The target is a type II toxin-antitoxin system Phd/YefM family antitoxin from Actinomycetes. Its site poses a problem of mixed chemistry: a leucine-rich helix offers nonpolar surface, but hydroxyl groups and charges lie right beside it. A nanobody must cover the former without burying the latter unpartnered. All structures and outcomes here are computed, and no affinity has been measured.

Target: METIPISEAKDRLSELADRAAREHDRFTLTRNGRPHAVIVSVAEWESLQETLELLADLAGRRPPRHAVM

Starting nanobody: QVQLQESGGGLVQPGGSLRLSCAASGRTSGILAYSWFRQAPGKEREFVAVALTILGLTFYADSVQGRFTVSRDDAKNTVYLQMNSLKPEDTAVYYCAIIQRGGSGILSAYWGQGTQVTVSA

Predicted complex (target, then binder):
């Protein structure tokens, strides 16, 4: 994961978003040296949600979500 | 096929520490999560910890929060579980699992055989 000051990211936002979408790059934006925000593609965000759902199923906390016949 | 090999289990006194390792080999492609579960005698398997490859996120069961630390080495497809301040109630078989997409694109879990951890005076 690449770390970028938020001031620099302002000038590169389109580039960073395109890299996230095409290459699954992820960026941590910093303010005053502290983590502030993250850029991640929608596809990776959705994969994260699907992964968390499977983990919940494996832990027995939710009914299985794979009821497609 | 994915093969998982756990190691590092054993017998330890209360308050002691152990470090578990789990190496994934075979057809590993874009592992999305490395996880630890455990099963004590007469109990259902329960979640312990997970290291997600997306955003580097980690999550812990409440019962181990602050005592256990999950970490990973992506170059080796290996996950670790550092277990500190162990209690008798941590006694269980510990299983690692990975989550990745199979050949069909469906997310699946792949499990190791387990390693025994016993905490007793």

Numbering is sequential along each chain, not by antibody convention. Every mutation is in the binder, and the starting design is the first lead.

## Mutant 1

Against the target, L57F with A109R makes for a far worse predicted binder. Binder L57, in CDR2, has no stable contact, while A109, in CDR3, grazes target L54 and L58. The mutant has no reliable pose. A long, charged arginine may fit poorly beside those leucines, though its effect is not isolated.

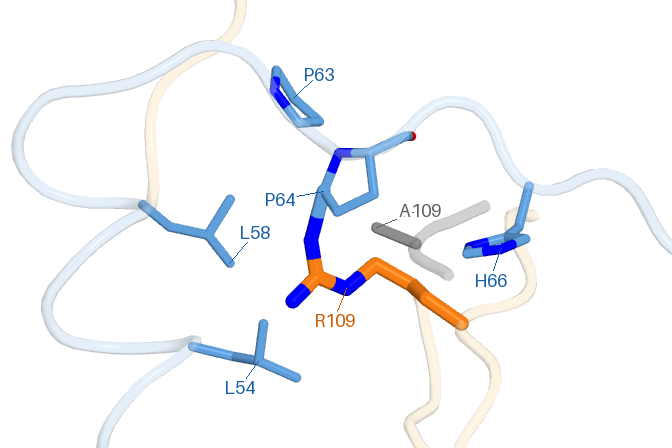
A109R near target L54 and L58, with the old side chain gray, the new one orange and target residues blue. Throughout, dashed lines are the polar contacts of just the one model drawn; only those that persist from model to model count as bonds in the text.

## Mutant 2

V50I with L107A, compared with the current lead, produces much looser predicted binding. Binder V50 (CDR2) rests on target L55, and binder L107 (CDR3) on target E50 and T51. No dependable pose emerges. Isoleucine could crowd the first contact, and alanine could be too short for the second.

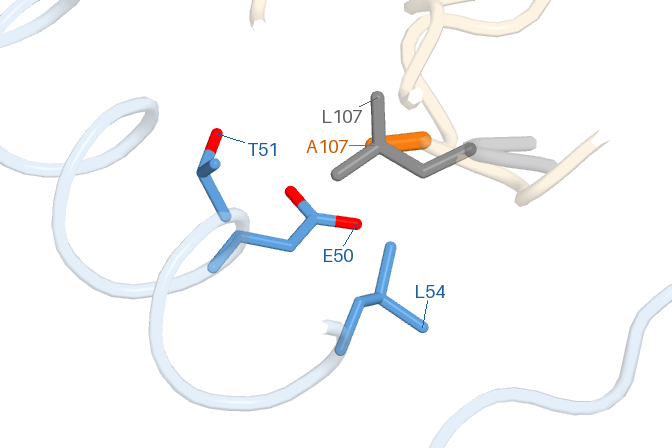
L107A beside target E50, T51 and L54.

## Mutant 3

Against the current lead, I54S, L55E, L57K and L107H together likely lose heavily on predicted binding. The mutant cannot be placed confidently. Its polar side chains replace those covering target S47 and L48 (binder I54), M1 (binder L55), and E50 and T51 (binder L107), presumably sacrificing nonpolar burial.

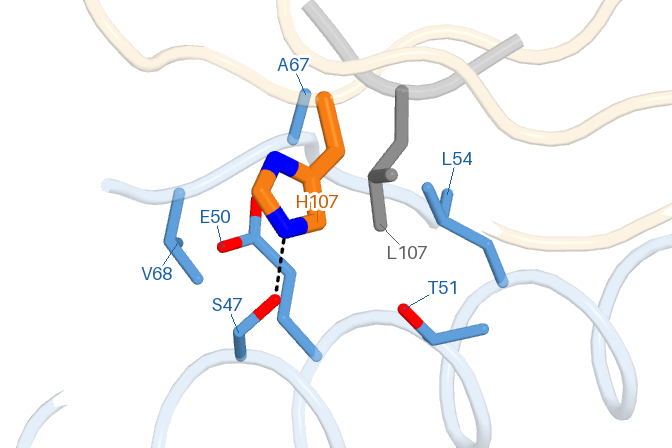
L107H near target S47, E50, T51 and L54.

## Mutant 4

L32N, L52T, F59Y and I99V make for a better predicted binder, which becomes the current lead. In CDR1, the leucine only brushes target T51, whereas N32 packs against it and hydrogen-bonds to target S47 and T51. An amide is a natural partner for these hydroxyls. In CDR2, marginal contacts firm up: T52 meets target L48, and Y59 meets target L52. V99, in CDR3, retains the isoleucine's contacts with target T51, L54 and L55. The gain belongs to the set as a whole.

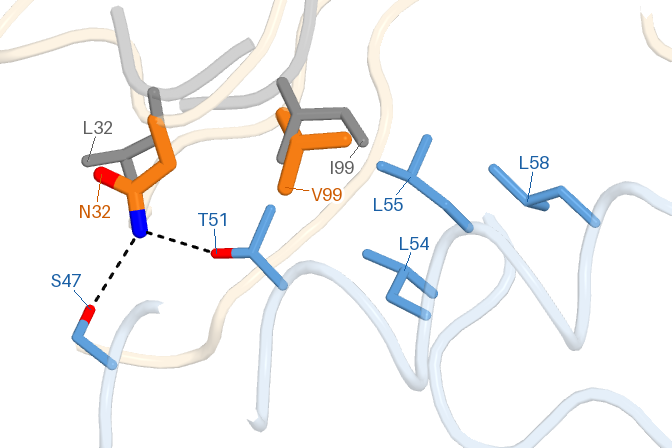
I99V and L32N with target S47, T51, L54 and L55.

## Mutant 5

N32Q with T53E produces tighter predicted binding, and both are carried forward. Binder T53 hydrogen-bonds to target R26 through backbone, while E53 forms a salt bridge with it. Q32 keeps the bond to target S47 and the packing on T51, but drops the bond to T51. Binder F47 also leaves target A59. The new charge pair plausibly outweighs these losses.

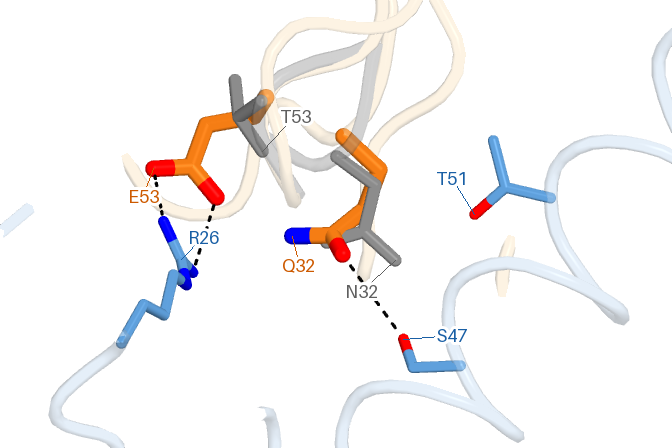
N32Q and T53E with target R26, S47 and T51.

## Mutant 6

V50I, I54N, L57Q and V99E likely lose to the current lead by a wide predicted margin. No reliable pose results. In the lead, binder I54 and L57 both cover target L48, and V99 sits against target T51, L54 and L55. Amides and a carboxylate probably pay a desolvation cost on these largely nonpolar surfaces.

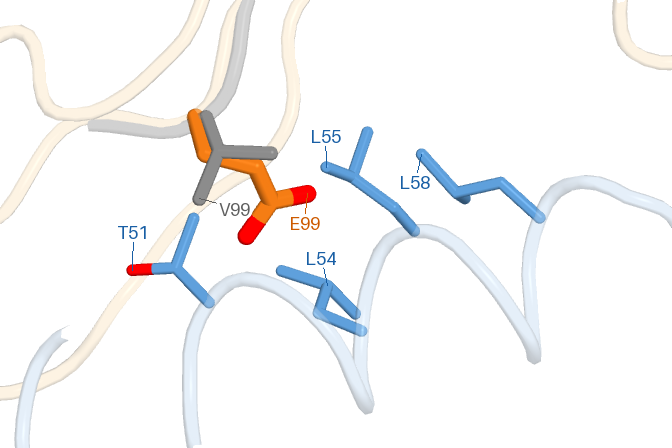
V99E, laid onto the earlier design's pose, near target T51, L54 and L55.

## Mutant 7

L55Y with R101Y makes for a much worse predicted binder. Where the leucine makes only glancing contact, Y55 packs against target M1, V38 and V40 and hydrogen-bonds to the I39 backbone. In CDR3, Y101 hydrogen-bonds to target S47 and E50 but cannot reproduce the arginine's salt bridge with E50. The pose shifts, and binder I54 leaves target S47. The lost charge pair may matter more than the added contacts.

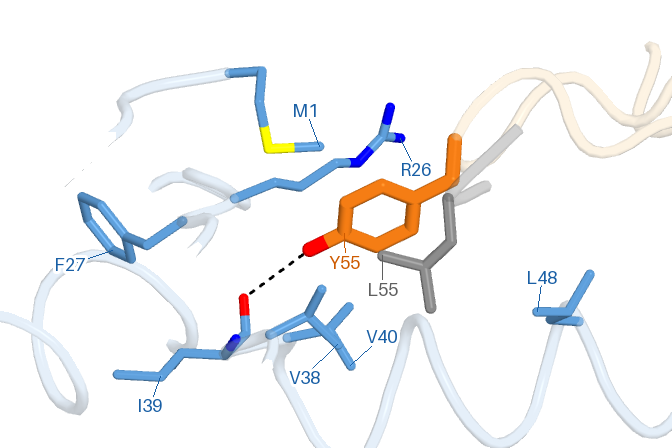
L55Y among target M1, V38, I39 and V40.

## Mutant 8

I54V, L55D, L57G and A109V produce far looser predicted binding. V54 keeps target E44 but loses S47 and L48. G57 also gives up target L48, which now meets the charged D55. V109 adds target L54 to its L58 contact, but the pose moves, and binder Q32 and L107 stop packing on target T51. Poorer nonpolar cover of target L48 is a plausible cause.

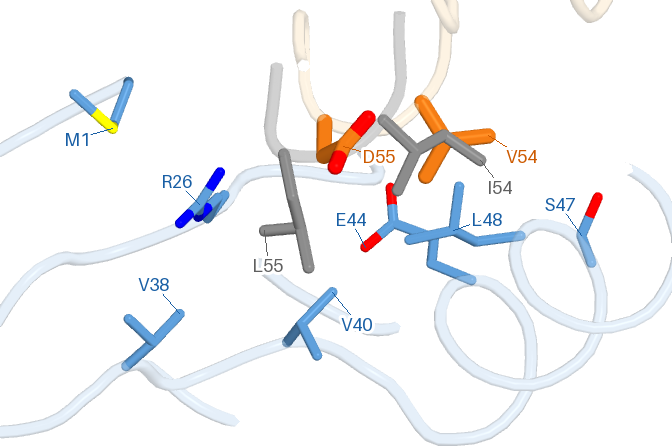
I54V and L55D near target E44, S47 and L48.

## Mutant 9

T52L, I54P and V99I likely lose to the current lead on predicted binding. Binder L52 only skims target L48, which the threonine packs against, and P54 keeps L48 but loses target E44 and S47. In the shifted pose, I99 gains target L58 and binder R45 reaches target R61, while Y59 leaves target L52. These gains apparently fail to offset the weaker CDR2 packing.

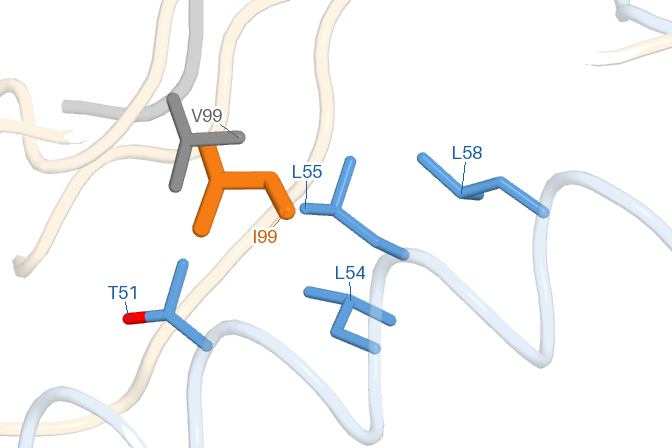
V99I against target T51, L54, L55 and L58.

## Mutant 10

L55R with L107F makes for a far worse predicted binder. The mutant finds no convincing pose. Arginine at binder position 55 may be repelled by nearby target R26, and phenylalanine may fit less well than leucine over target E50 and T51.

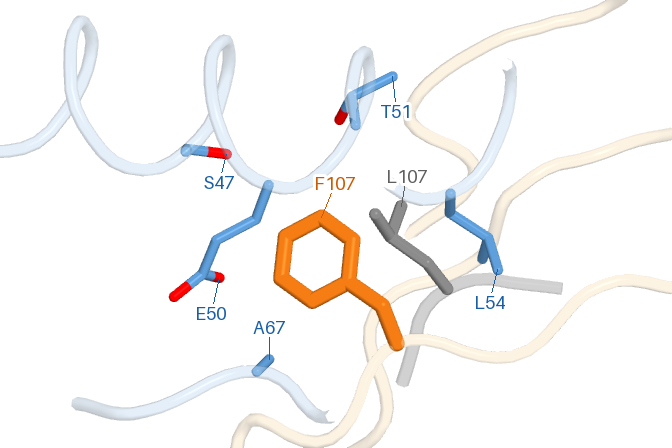
L107F near target S47, E50 and T51.

## Mutant 11

E53L with L107S produces much looser predicted binding. L53 cannot form the salt bridge and merely grazes target R26. S107 gives up the leucine's packing on target E50 and T51. With both CDR2 and CDR3 losing a contact, the pose shifts.

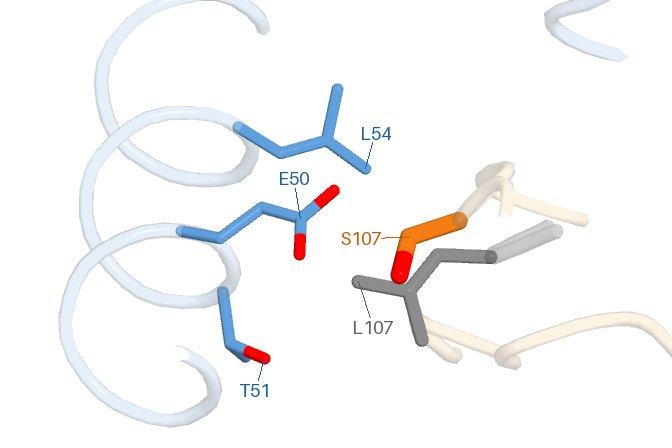
L107S beside target E50, T51 and L54.

## Mutant 12

Against the current lead, E53W with I54E likely suffers a large loss in predicted binding. W53 makes no lasting contact, and E54 takes over the salt bridge to target R26. This costs the isoleucine's packing on target E44, S47 and L48, and binder Y59 leaves target L52. Moving the charge along the loop therefore seems no substitute for having both interactions.

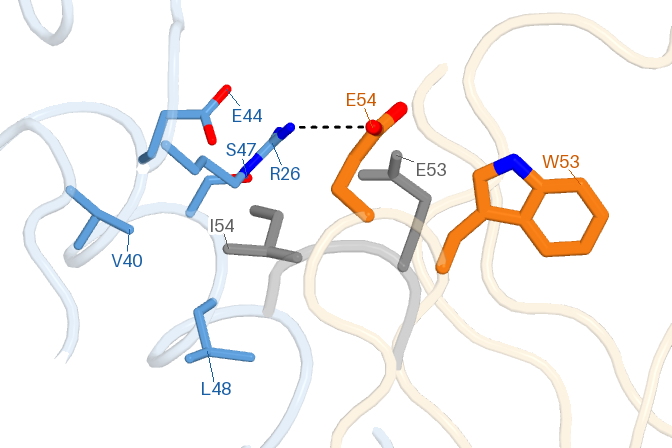
I54E and E53W near target R26, E44 and L48.

## Mutant 13

L55E with V99S makes for a much worse predicted binder. No trustworthy pose is found. Serine probably covers target T51, L54 and L55 less well than valine, while the glutamate replaces a leucine near nonpolar target M1, V38 and V40.

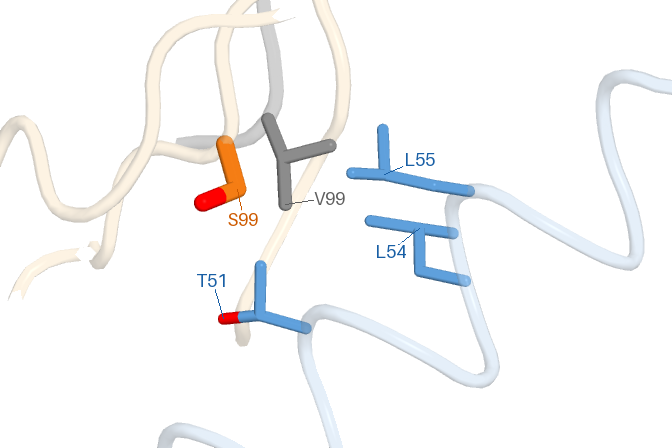
V99S near target T51, L54 and L55.

## Mutant 14

I54L, V99L, R101P and A109S produce looser predicted binding. Binder L54 trades target S47 for R26, while L99 and S109 keep their predecessors' partners. P101 loses both the hydrogen bond to target S47 and the salt bridge with E50. That is the most evident cost, although the pose also shifts and adds contacts elsewhere.

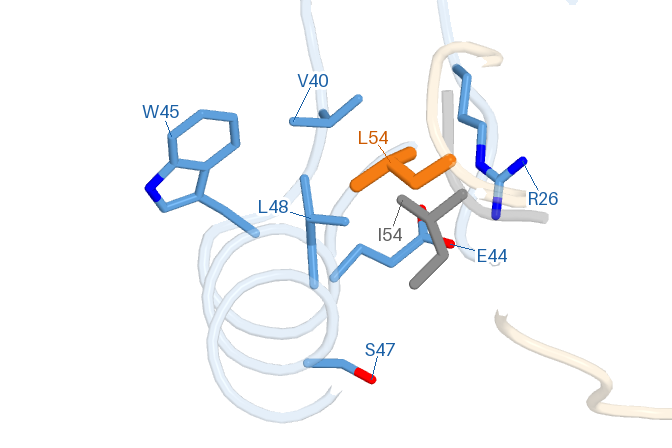
I54L among target R26, E44, S47 and L48.

## Mutant 15

E53S, L57R and Y59F likely fall far behind the current lead on predicted binding. F59 still packs against target L52. However, S53 loses the salt bridge to target R26, and R57 abandons target L48. Those losses are the likelier explanation.

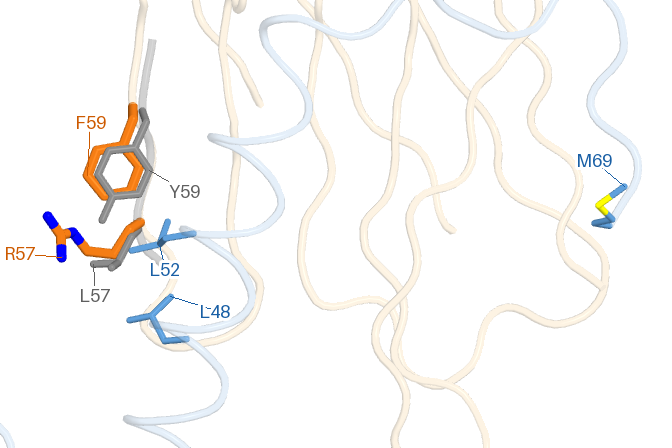
Y59F and L57R near target L48 and L52.

## Mutant 16

E53T, G56D, Y59F and V99I make for a worse predicted binder. F59 and I99 preserve existing contacts, and D56, like the glycine, has no stable partner. T53 only brushes target R26. The missing salt bridge is again a suspect, even though binder F37 and F47 gain packing on target L55.

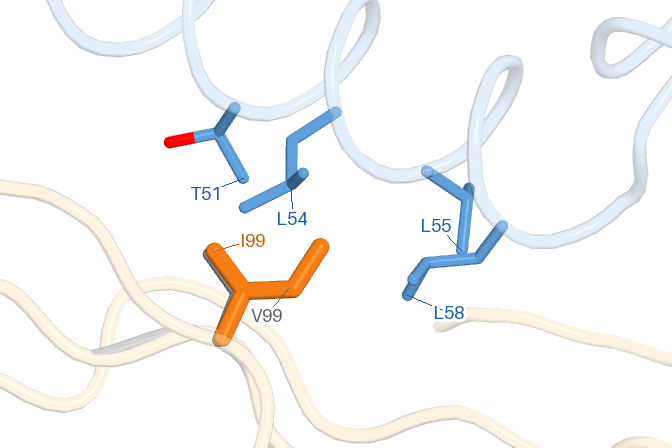
V99I against target T51, L54 and L55.

## Mutant 17

L107Y with S108G produces looser predicted binding. G108, like the serine, hardly reaches target L54. Y107 keeps target E50, loses T51 and hydrogen-bonds to S47. Binder R101 meanwhile loses its bonds to target S47 and E50, suggesting that the tyrosine displaces it.

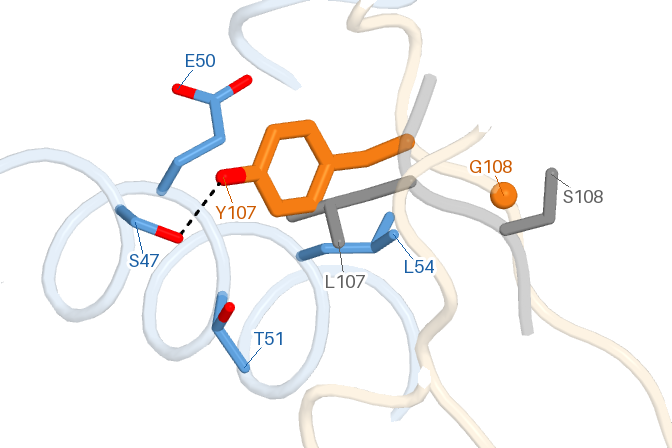
L107Y and S108G near target S47, E50, T51 and L54.

## Mutant 18

V50A, T52M and I54L likely win on predicted binding and form the new lead. A50 largely withdraws from target L55, which binder F37 now contacts. The longer, flexible M52 spans target L48 and L52, where threonine reaches only L48. Binder L54 exchanges target S47 for R26 while keeping E44 and L48. Binder L55 also settles on target M1, and R45 hydrogen-bonds to the target L58 backbone. Broader nonpolar packing may explain the gain, though no mutation is isolated.

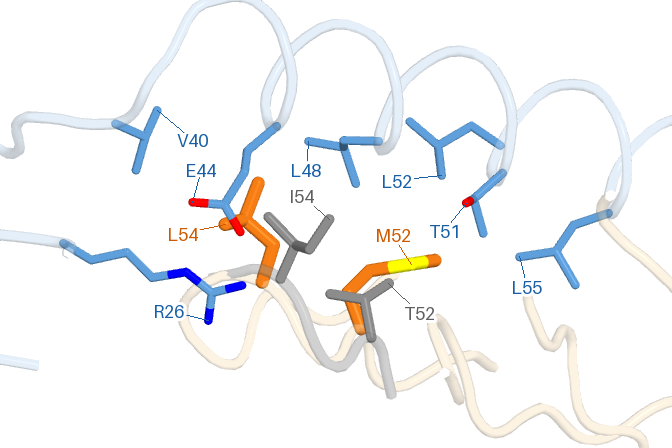
I54L and T52M with target R26, E44, L48 and L52.

## The resulting design

Mutant 18 is the best design overall. It is predicted to bind far better than the start, with moderate confidence in the modelled interface.

Final nanobody: QVQLQESGGGLVQPGGSLRLSCAASGRTSGIQAYSWFRQAPGKEREFVAAAMELLGLTYYADSVQGRFTVSRDDAKNTVYLQMNSLKPEDTAVYYCAIVQRGGSGILSAYWGQGTQVTVSA

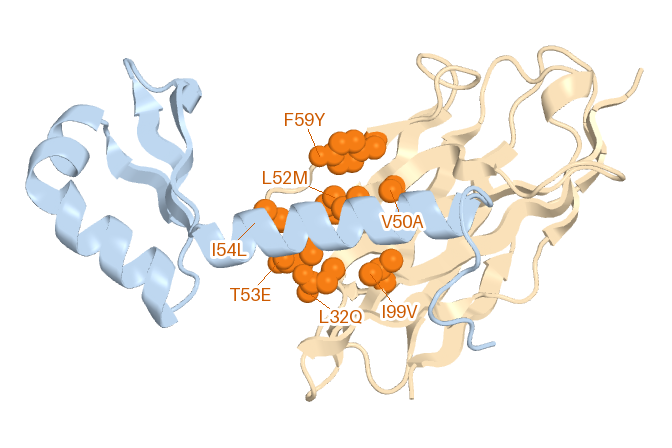
The final complex, with the target pale blue, the binder pale orange and side chains that differ from the start as orange spheres.

## What the target wants

The predictions favor continuous nonpolar cover along the target helix. Binder M52, L54 and L57 gather around target L48, and Y59 joins M52 on target L52. V99 covers target T51, L54 and L55, while L107 lies over target E50 and T51. A109 and framework F37 and W111 meet target L58. Beside the helix, binder L55 covers target M1, V38 and V40.

They also favor matched polar partners: an acid at binder position 53 for target R26, arginine at 101 for target E50 and S47, and an amide at 32 for target S47.

Changes to avoid, on these predictions, are removing either salt bridge, putting polar or charged side chains at binder positions 54, 55, 57 or 99, and replacing L107 with small or aromatic residues. Because every mutant combines mutations, these preferences remain inferences.